# Fitting a minibinder to the helices of FlgC

This site on FlgC, a bacterial flagellar basal-body rod protein, poses a problem of mixed chemistry. Its helices display leucines, methionines and valines beside charged and polar groups, so a binder must cover greasy surface without leaving buried charges unpartnered. The structures and binding effects described here are computed, not measured.

Target sequence: MDFMTAIDIGASALKAERTHLNVISMNLANAKTTRTVDGGPYRRKEVIFKETEVQSPFSKAMNSALDQEVKGVRVESVQNDRRPLKQVYEPGHPDANEEGYVSYPDINVVEEMTNMLQAMRAYEANVSTITTSKSMYSKALEIGR

Starting binder, 63 residues forming two helices: SDLREFLREAIAEDRANIRELRRQIRRLRRRGPSEDEQIFLARIALSFVIFSTAMLISLLRSL

This is the structural model for those sequences.
């Protein structure tokens, strides 16, 4: 395994997972936000990921030797979730409409907490991969004096 | 050098998100005690982002 390729894949994934964690964090922080600065309720955000090809002289050589493709990942977009807002009857609520209904974001707190933990695990794995790859490279340089 | 640049950008994004989470917590506090559950959840989210930022800073310093 080329340590530079492992570092490149880990760095790409790390950036993507960090964006994902930040979006989940904002969804959780706004789970019951009925009014934003734009005047309407918060809309749940979702992250769309895309595979990317790792392009380097080492990745080209490795792809040829392994007869397979080494790929990275990136965030393609952050966009509003398509889920409709939840309507809740709360006529005393300051954001209630004329019929007494308040629009809440369609955010399930348990689901968001689970997603946050999963994103954190992926994040920690990417940091560990980079740290380990760098350590192995540094040790190889010491041996090779 | 590309890795250092990626880490610096990621840390900057985290710091911006930390600022936004702190602003949201302040907004929730102004709404009164009815928002206490939401403040608790936002503080948990903030703690995760702060922890992840610290890990990135540590990694950057090790390079």
């Amino acid at each position: 395994m080329d340590f530079m390729t492992a570092i490149d894949i880990g760095a790409s994934a790390l950036k993507a997972e960090r964006t994902h964690l930040n979006v989940i964090s904002m969804n959780l922080a706004n789970a019951k936000t009925t009014r934003t600065v734009d005047g309407g309720p918060y809309r749940r955000k979702e992250v769309i990921f895309k595979e990317t090809e790792v392009q380097s002289p080492f990745s080209k050589a490795m792809n040829s030797a392994l007869d397979q493709e080494v790929k990275g990942v990136r965030v393609e977009s952050v966009q509003n979730d398509r889920r409709p807002l939840k309507q809740v009857y709360e006529p005393g609520h300051p954001d209630a409409n004329e019929e007494g209904y308040v629009s809440y974001p369609d955010i399930n707190v348990v689901e968001e907490m689970t997603n946050m933990l999963q994103a954190m695990r992926a994040y920690e794995a990417n940091v560990s991969t980079i740290t380990t790859s760098k350590s192995m490279y540094s040790k190889a340089l010491e041996i090779g004096r | 050098s590309d890795l250092r640049e990626f880490l610096r950008e990621a840390i900057a994004e985290d710091r911006a998100n930390i600022r936004e989470l702190r602003r949201q917590i302040r907004r929730l506090r102004r709404r009164g005690p009815s928002e206490d559950e939401q403040i608790f959840l936002a503080r948990i989210a903030l703690s995760f982002v702060i922890f992840s930022t610290a890990m990135l800073i540590s990694l950057l310093r090790s390079l």

Every substitution is made in the binder. Each candidate is built from, and compared with, the current lead, which at first is the starting design.

## Glu13 to Gly, Asn17 to Ser, Gln38 to Met, Phe48 to Tyr

Is this variant a stronger binder? No, it is predicted to be far weaker, and its placement is too uncertain to show new contacts. In the lead, Glu13 forms a salt bridge with target Arg18, Asn17 touches target Asn22, Gln38 hydrogen-bonds to the target backbone, and Phe48 lies against target Met116, Leu117 and Met120. Removing polar partners could be costly, as could putting a hydroxyl into that greasy patch.

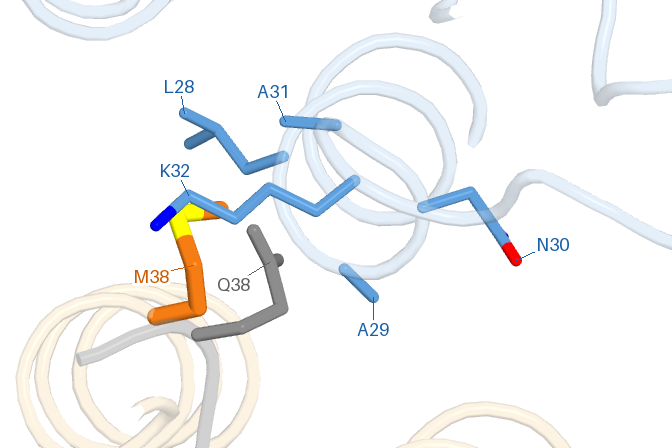
Gln38 to Met near target Leu28, Ala29 and Lys32, with the old side chain gray, the new one orange and target residues blue. Only one of the repeated predictions is pictured each time, with dashes for its possible hydrogen bonds; only those that persist from model to model count as bonds in the text.

## Asn17 to Leu, Gln24 to Arg, Ala42 to Leu, Ser52 to Ile

Tighter or looser binding after these substitutions? Looser, by prediction. Positions 17, 24 and 42 keep their partners, target Asn22, Asn30 and Ala29. Ile52 reaches target Leu21 and Met120 but gives up serine's hydrogen bond to target Tyr123. Nearby, binder Phe48 and Leu56 lose target Leu117 and Leu14, so the added bulk may disturb the seating of the second helix.

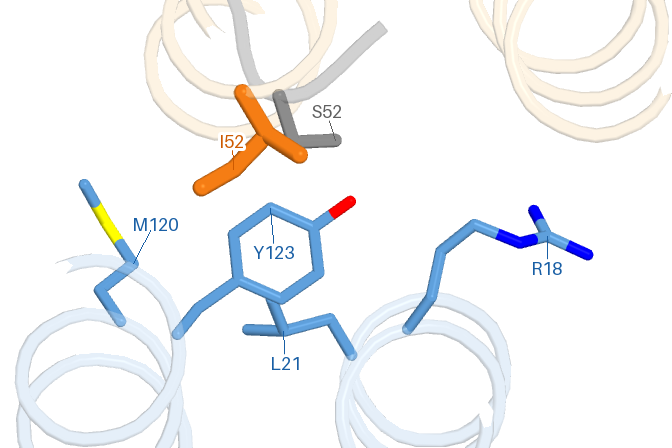
Ser52 to Ile near target Leu21, Met120 and Tyr123.

## Leu3 to Lys, Ala10 to Met, Leu28 to Phe, Leu56 to Phe

Briefly, what do these do to binding? They impair it severely in the prediction, leaving no reliable bound arrangement. In the lead, Leu3 touches target Ile7, Ala10 meets target Arg18, and Leu56 rests on target Leu14 and Tyr123. The binder's Leu28 has no consistent partner. Crowding at 10 and 56 is plausible, as is a misplaced charge at 3.

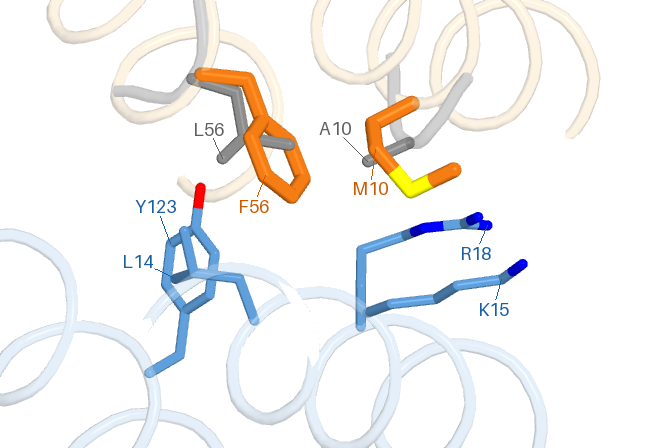
Leu56 to Phe and Ala10 to Met near target Leu14, Arg18 and Tyr123.

## Leu3 to Gln, Glu9 to Leu

Does this variant weaken or strengthen the association? It is predicted to weaken it, and the binder's position becomes uncertain. Glu9 has no regular target contact, whereas Leu3 offers a nonpolar surface to target Ile7. Both polar replacements at 3 appear in weaker candidates, suggesting a preference for hydrocarbon, though neither is tested alone.

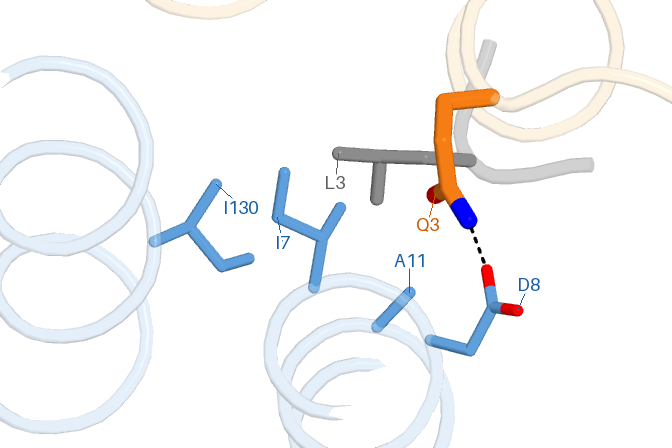
Leu3 to Gln near target Ile7 and Ala11.

## Leu21 to Tyr, Gln38 to Glu

Is this variant a stronger binder? Yes, it is predicted to be stronger. The binder's Leu21 touches target Met26, while tyrosine spreads over target Ser25 and Ala29 and hydrogen-bonds to the backbone of Met26. A flat ring with a polar tip plausibly suits these small residues. Glu38 exchanges glutamine's backbone hydrogen bonds for contact with target Lys32, whose charge it complements, although no salt bridge appears. Either substitution could drive the gain, and both enter the current lead.

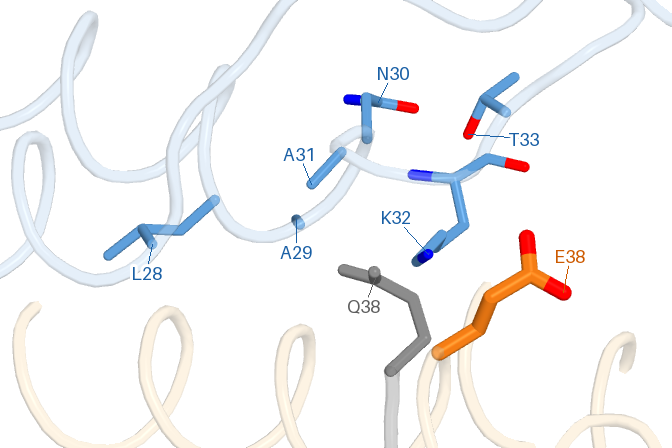
Gln38 to Glu near target Ala29, Lys32 and Thr33.

## Glu13 to Gln, Asp14 to Glu, Glu37 to Asp, Leu59 to Phe

Tighter or looser after these four? Much looser, as modelled, with no dependable docking. The substitutions look conservative, but Glu13 and Asp14 form salt bridges with target Arg18, and Glu37 forms one with target Lys32. Such pairs depend on charge and reach, and each substitution alters one or the other. Phe59 also puts a ring where leucine fits against target Val127 and Ile130.

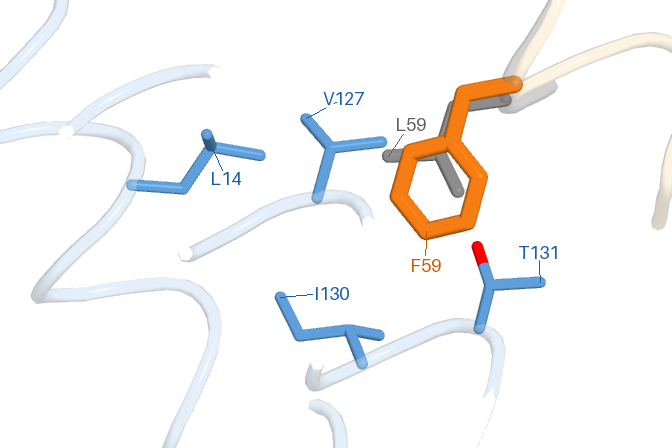
Leu59 to Phe near target Val127 and Ile130.

## Tyr21 to Val, Met55 to Gln

In short, how does this pair affect binding? It is expected to impair it greatly. Valine only grazes the stretch from target Ser25 to Ala29 and cannot supply tyrosine's hydrogen bond. Met55 spans target Tyr123, Glu124 and Val127, but glutamine keeps only Tyr123. New contacts from binder Asp14 and Asn17 to target Asn22 apparently cannot offset the poorer packing.

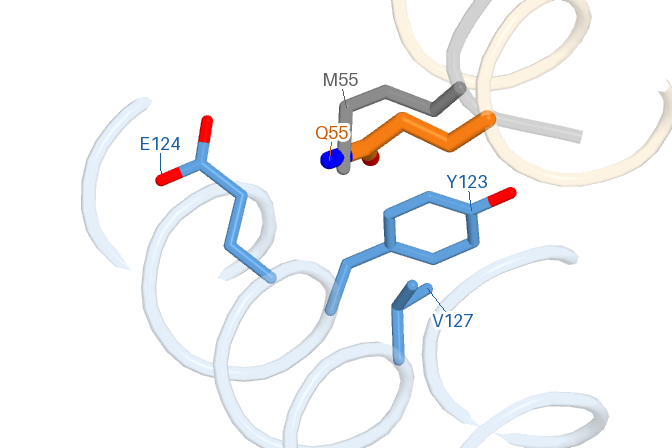
Met55 to Gln near target Tyr123, Glu124 and Val127.

## Ser52 to Pro, Ser62 to Arg

Do these weaken or strengthen the association? They weaken it in the prediction. Arg62 keeps the backbone hydrogen bond to target Lys134. Pro52, like isoleucine earlier, touches target Leu21, Met120 and Tyr123 but loses the hydrogen bond to Tyr123. Proline also tends to distort helices, which might explain why the distant binder Tyr21 and Gln24 both lose target Ala29.

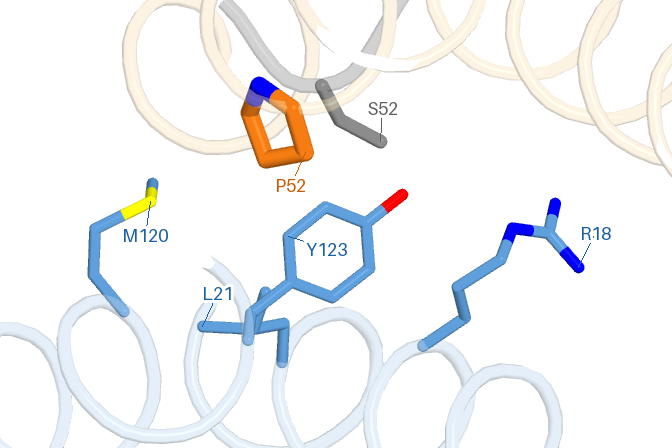
Ser52 to Pro near target Leu21, Met120 and Tyr123.

## Gln24 to Arg, Leu63 to Ser

Is this variant a stronger binder? No, it is predicted to bind about as well. Arg24 retains the hydrogen bond to the backbone of target Ala29 and adds one to target Thr33. However, Ser63 largely gives up leucine's contact with target Lys134, and binder Tyr21 loses its bond to target Met26. These effects may cancel or may all be minor. The lead stands.

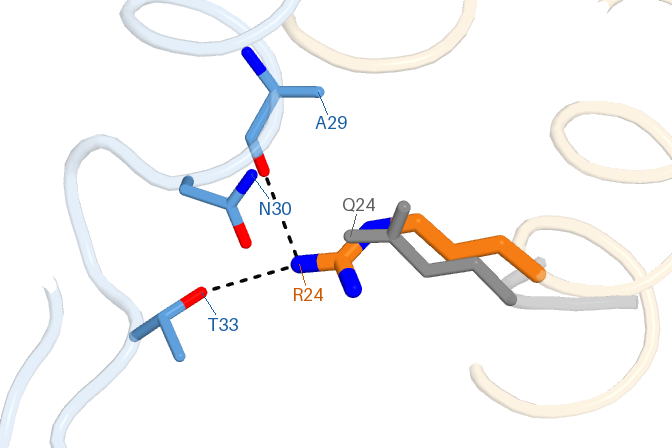
Gln24 to Arg near target Ala29, Asn30 and Thr33.

## Ala10 to Glu, Gln24 to Ser

Tighter or looser after this pair? The prediction is looser. Ala10 already touches target Arg18 and hydrogen-bonds to it through the binder backbone. Glu10 forms a salt bridge with that arginine, but binder Glu13 loses its own, so the extra acid seems merely to displace an existing partner. Ser24, probably too short, loses glutamine's bond to target Ala29.

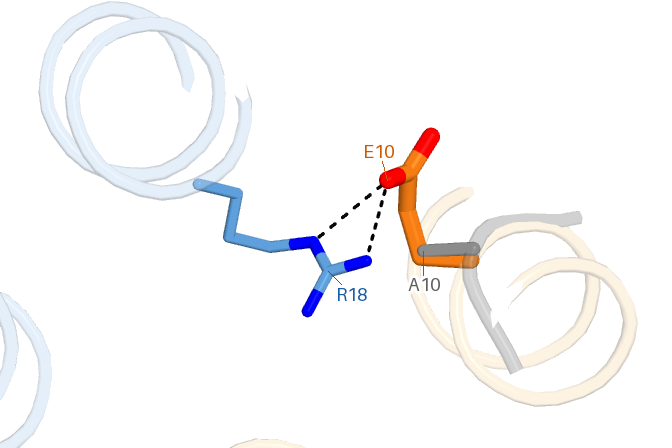
Ala10 to Glu near target Arg18.

## Leu41 to Phe, Ala45 to Tyr, Phe48 to Ser, Leu59 to Ile

Briefly, what happens to binding? It is predicted to suffer badly, and the complex cannot be modelled with confidence. In the lead, Leu41 meets target Val109 and Ala45 sits against target Ser25, so rings here may collide with the target. Ser48 removes the ring covering target Met116 and Met120, while Ile59 reshapes the side chain facing target Val127 and Ile130. Any of these could contribute.

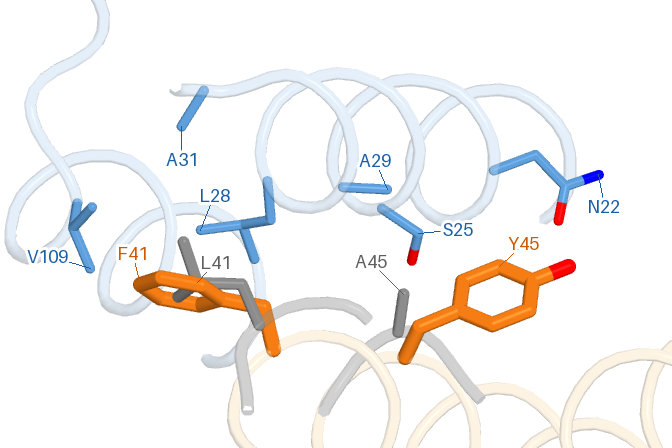
Leu41 to Phe and Ala45 to Tyr near target Ser25, Leu28 and Val109.

## Ala42 to Asp, Leu59 to Phe

Does this variant weaken or strengthen the association? It weakens it sharply, by computation, with no trustworthy placement. Ala42 only brushes target Ala29, whose methyl group offers nothing to a carboxylate. Phe59 may be too bulky for target Val127 and Ile130. Every replacement of Leu59 so far accompanies a large predicted loss, though always alongside other substitutions.

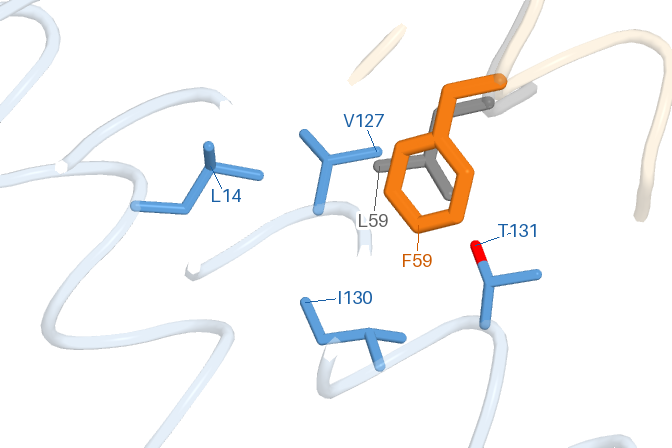
Leu59 to Phe near target Leu14, Val127 and Ile130.

## Phe6 to Trp

Is the Phe6 to Trp variant a stronger binder? Yes, the prediction is stronger binding, and here the credit belongs to one substitution. Phenylalanine rests on target Leu14 and Lys15. Tryptophan keeps both and extends to target Arg18. Its broader ring probably suits the long hydrocarbon stems of lysine and arginine as well as the leucine. Binder Leu63 also gains a backbone hydrogen bond to target Lys134. Trp6 joins the current lead.

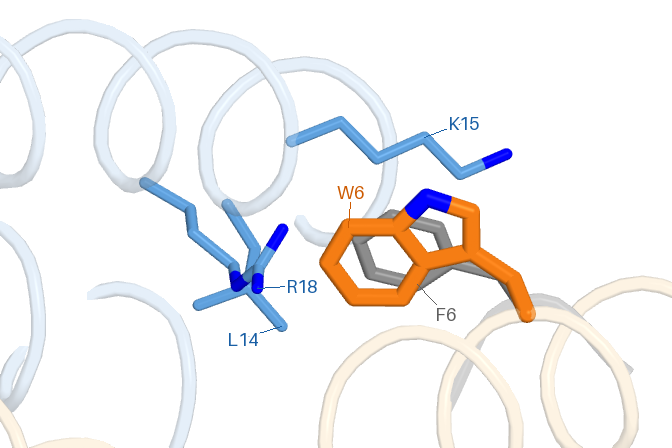
Phe6 to Trp near target Leu14, Lys15 and Arg18.

## Trp6 to Phe, Tyr21 to Leu, Glu38 to Gln, Met55 to Gln

Tighter or looser after these substitutions? Far looser, according to the prediction. Phe6 retains only target Lys15, binder Leu21 scarcely reaches target Ala29, and Gln55 again loses target Glu124 and Val127. Gln38 gains hydrogen bonds to target Thr33, which evidently do not compensate. Less surface is covered at several separate places, a likely reason for the size of the drop.

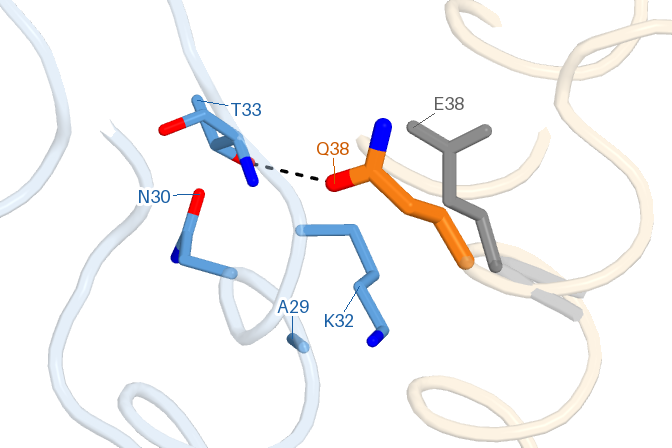
Glu38 to Gln near target Lys32 and Thr33.

## Tyr21 to Arg, Glu37 to Ala

In brief, how does binding respond? It is expected to be impaired. Arg21 touches target Ala29 as tyrosine does, and position 37 is only marginally in contact with target Lys32 before and after. The contacts do not explain the decline. Losing a rigid ring, or making the binder more positive near that lysine, might matter.

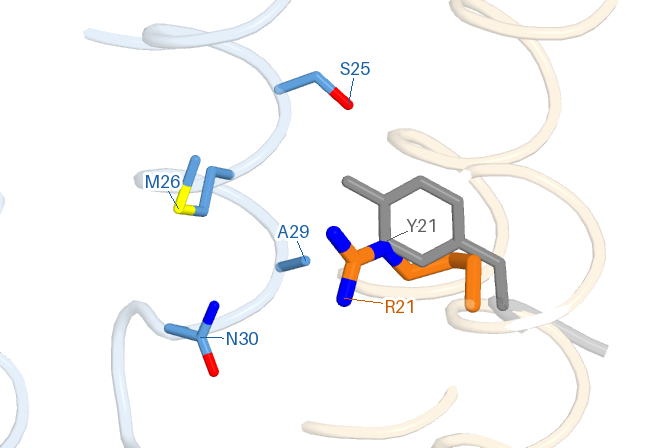
Tyr21 to Arg near target Ser25, Met26 and Ala29.

## Gln24 to Lys, Phe40 to Arg, Phe51 to Arg, Met55 to Leu

Does this variant weaken or strengthen the association? It is predicted to strengthen it. Gln24 hardly reaches target Ala29 in the lead, whereas lysine hydrogen-bonds to target Asn30 and Thr33. Arg51 keeps phenylalanine's packing against target Met120 and turns contact with target Glu124 into a salt bridge, a good use of a greasy stem with a charged tip. Leu55 stays nonpolar, holding target Tyr123 and Glu124 while trading Val127 for Met120. Position 40 has no regular partner either way. The contributions cannot be separated, and all four substitutions pass into the current lead.

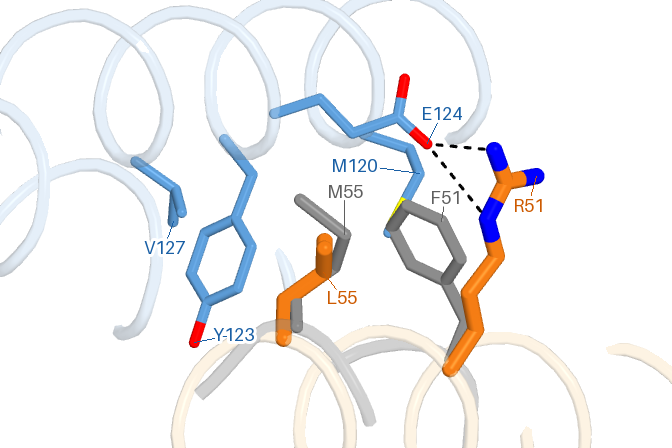
Met55 to Leu and Phe51 to Arg near target Met120, Tyr123 and Glu124.

## Leu41 to Asn

Is the Leu41 to Asn variant a stronger binder? No, its predicted binding is about the same. Asparagine, similar in shape to leucine, keeps the contacts with target Leu28 and Val109. Filling the space may matter more here than being hydrophobic. The lead keeps Leu41.

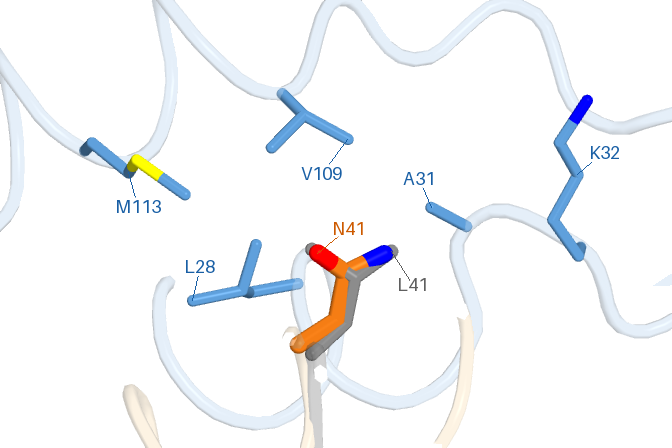
Leu41 to Asn near target Leu28 and Val109.

## Leu41 to Asn, Ser52 to Gly

Tighter or looser after this pair? Neither, really, as modelled. Asn41 behaves as before. Gly52 gives up most of serine's contact with target Leu21, Met120 and Tyr123, and binder Leu55 loses target Met120. Serine's hydrogen bond to Tyr123 is already absent in this lead, and its remaining contacts seem dispensable. Together with the isoleucine and proline candidates, this suggests that position 52 mainly needs to stay small and undisruptive. The lead is unchanged.

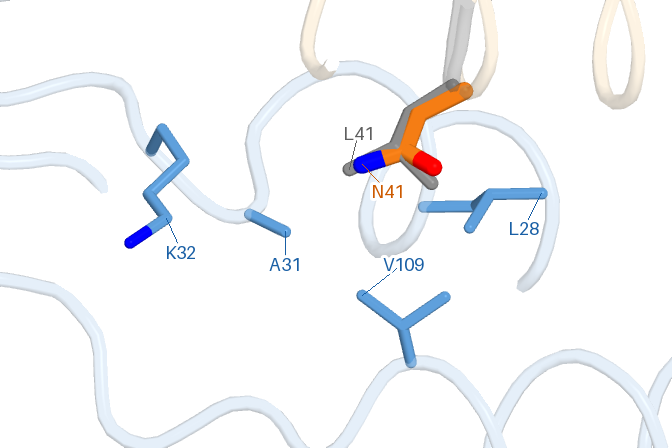
Leu41 to Asn near target Leu28, Lys32 and Val109.

## The resulting design

The best design overall carries Phe6 to Trp, Leu21 to Tyr, Gln24 to Lys, Gln38 to Glu, Phe40 to Arg, Phe51 to Arg and Met55 to Leu. It is predicted to bind far better than the starting design, with a confidently modelled interface.

Final sequence: SDLREWLREAIAEDRANIREYRRKIRRLRRRGPSEDEEIRLARIALSFVIRSTALLISLLRSL

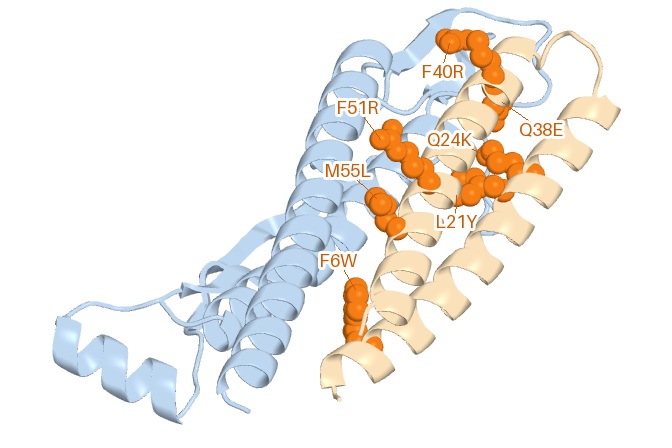
The whole final complex, with the target pale blue, the binder pale orange and side chains that differ from the start as orange spheres.

## What this target wants from a binder

On the binder's first helix, the predictions favor tryptophan at 6, across target Leu14, Lys15 and Arg18, the only gain isolated to one substitution. They also favor a small residue at 10, the acids Glu13 and Asp14 paired with target Arg18, tyrosine at 21 over target Ser25 and Ala29, and a long hydrogen-bond donor at 24 for target Asn30 and Thr33.

On the second helix, they favor nonpolar side chains at 48, 55, 56 and 59, covering target Leu14, Met116, Leu117, Met120, Tyr123, Val127 and Ile130. The favored design flanks these with Arg51 for target Glu124 and Glu38 beside target Lys32. Position 41 accepts leucine or asparagine, and 52 accepts serine or glycine.

The predictions argue against polar residues at 3, 48 and 55, smaller side chains at 6 and 21, an extra acid at 10, added bulk at 42, 45, 56 or 59, and isoleucine or proline at 52. Most of these warnings come from combined substitutions, so each remains tentative.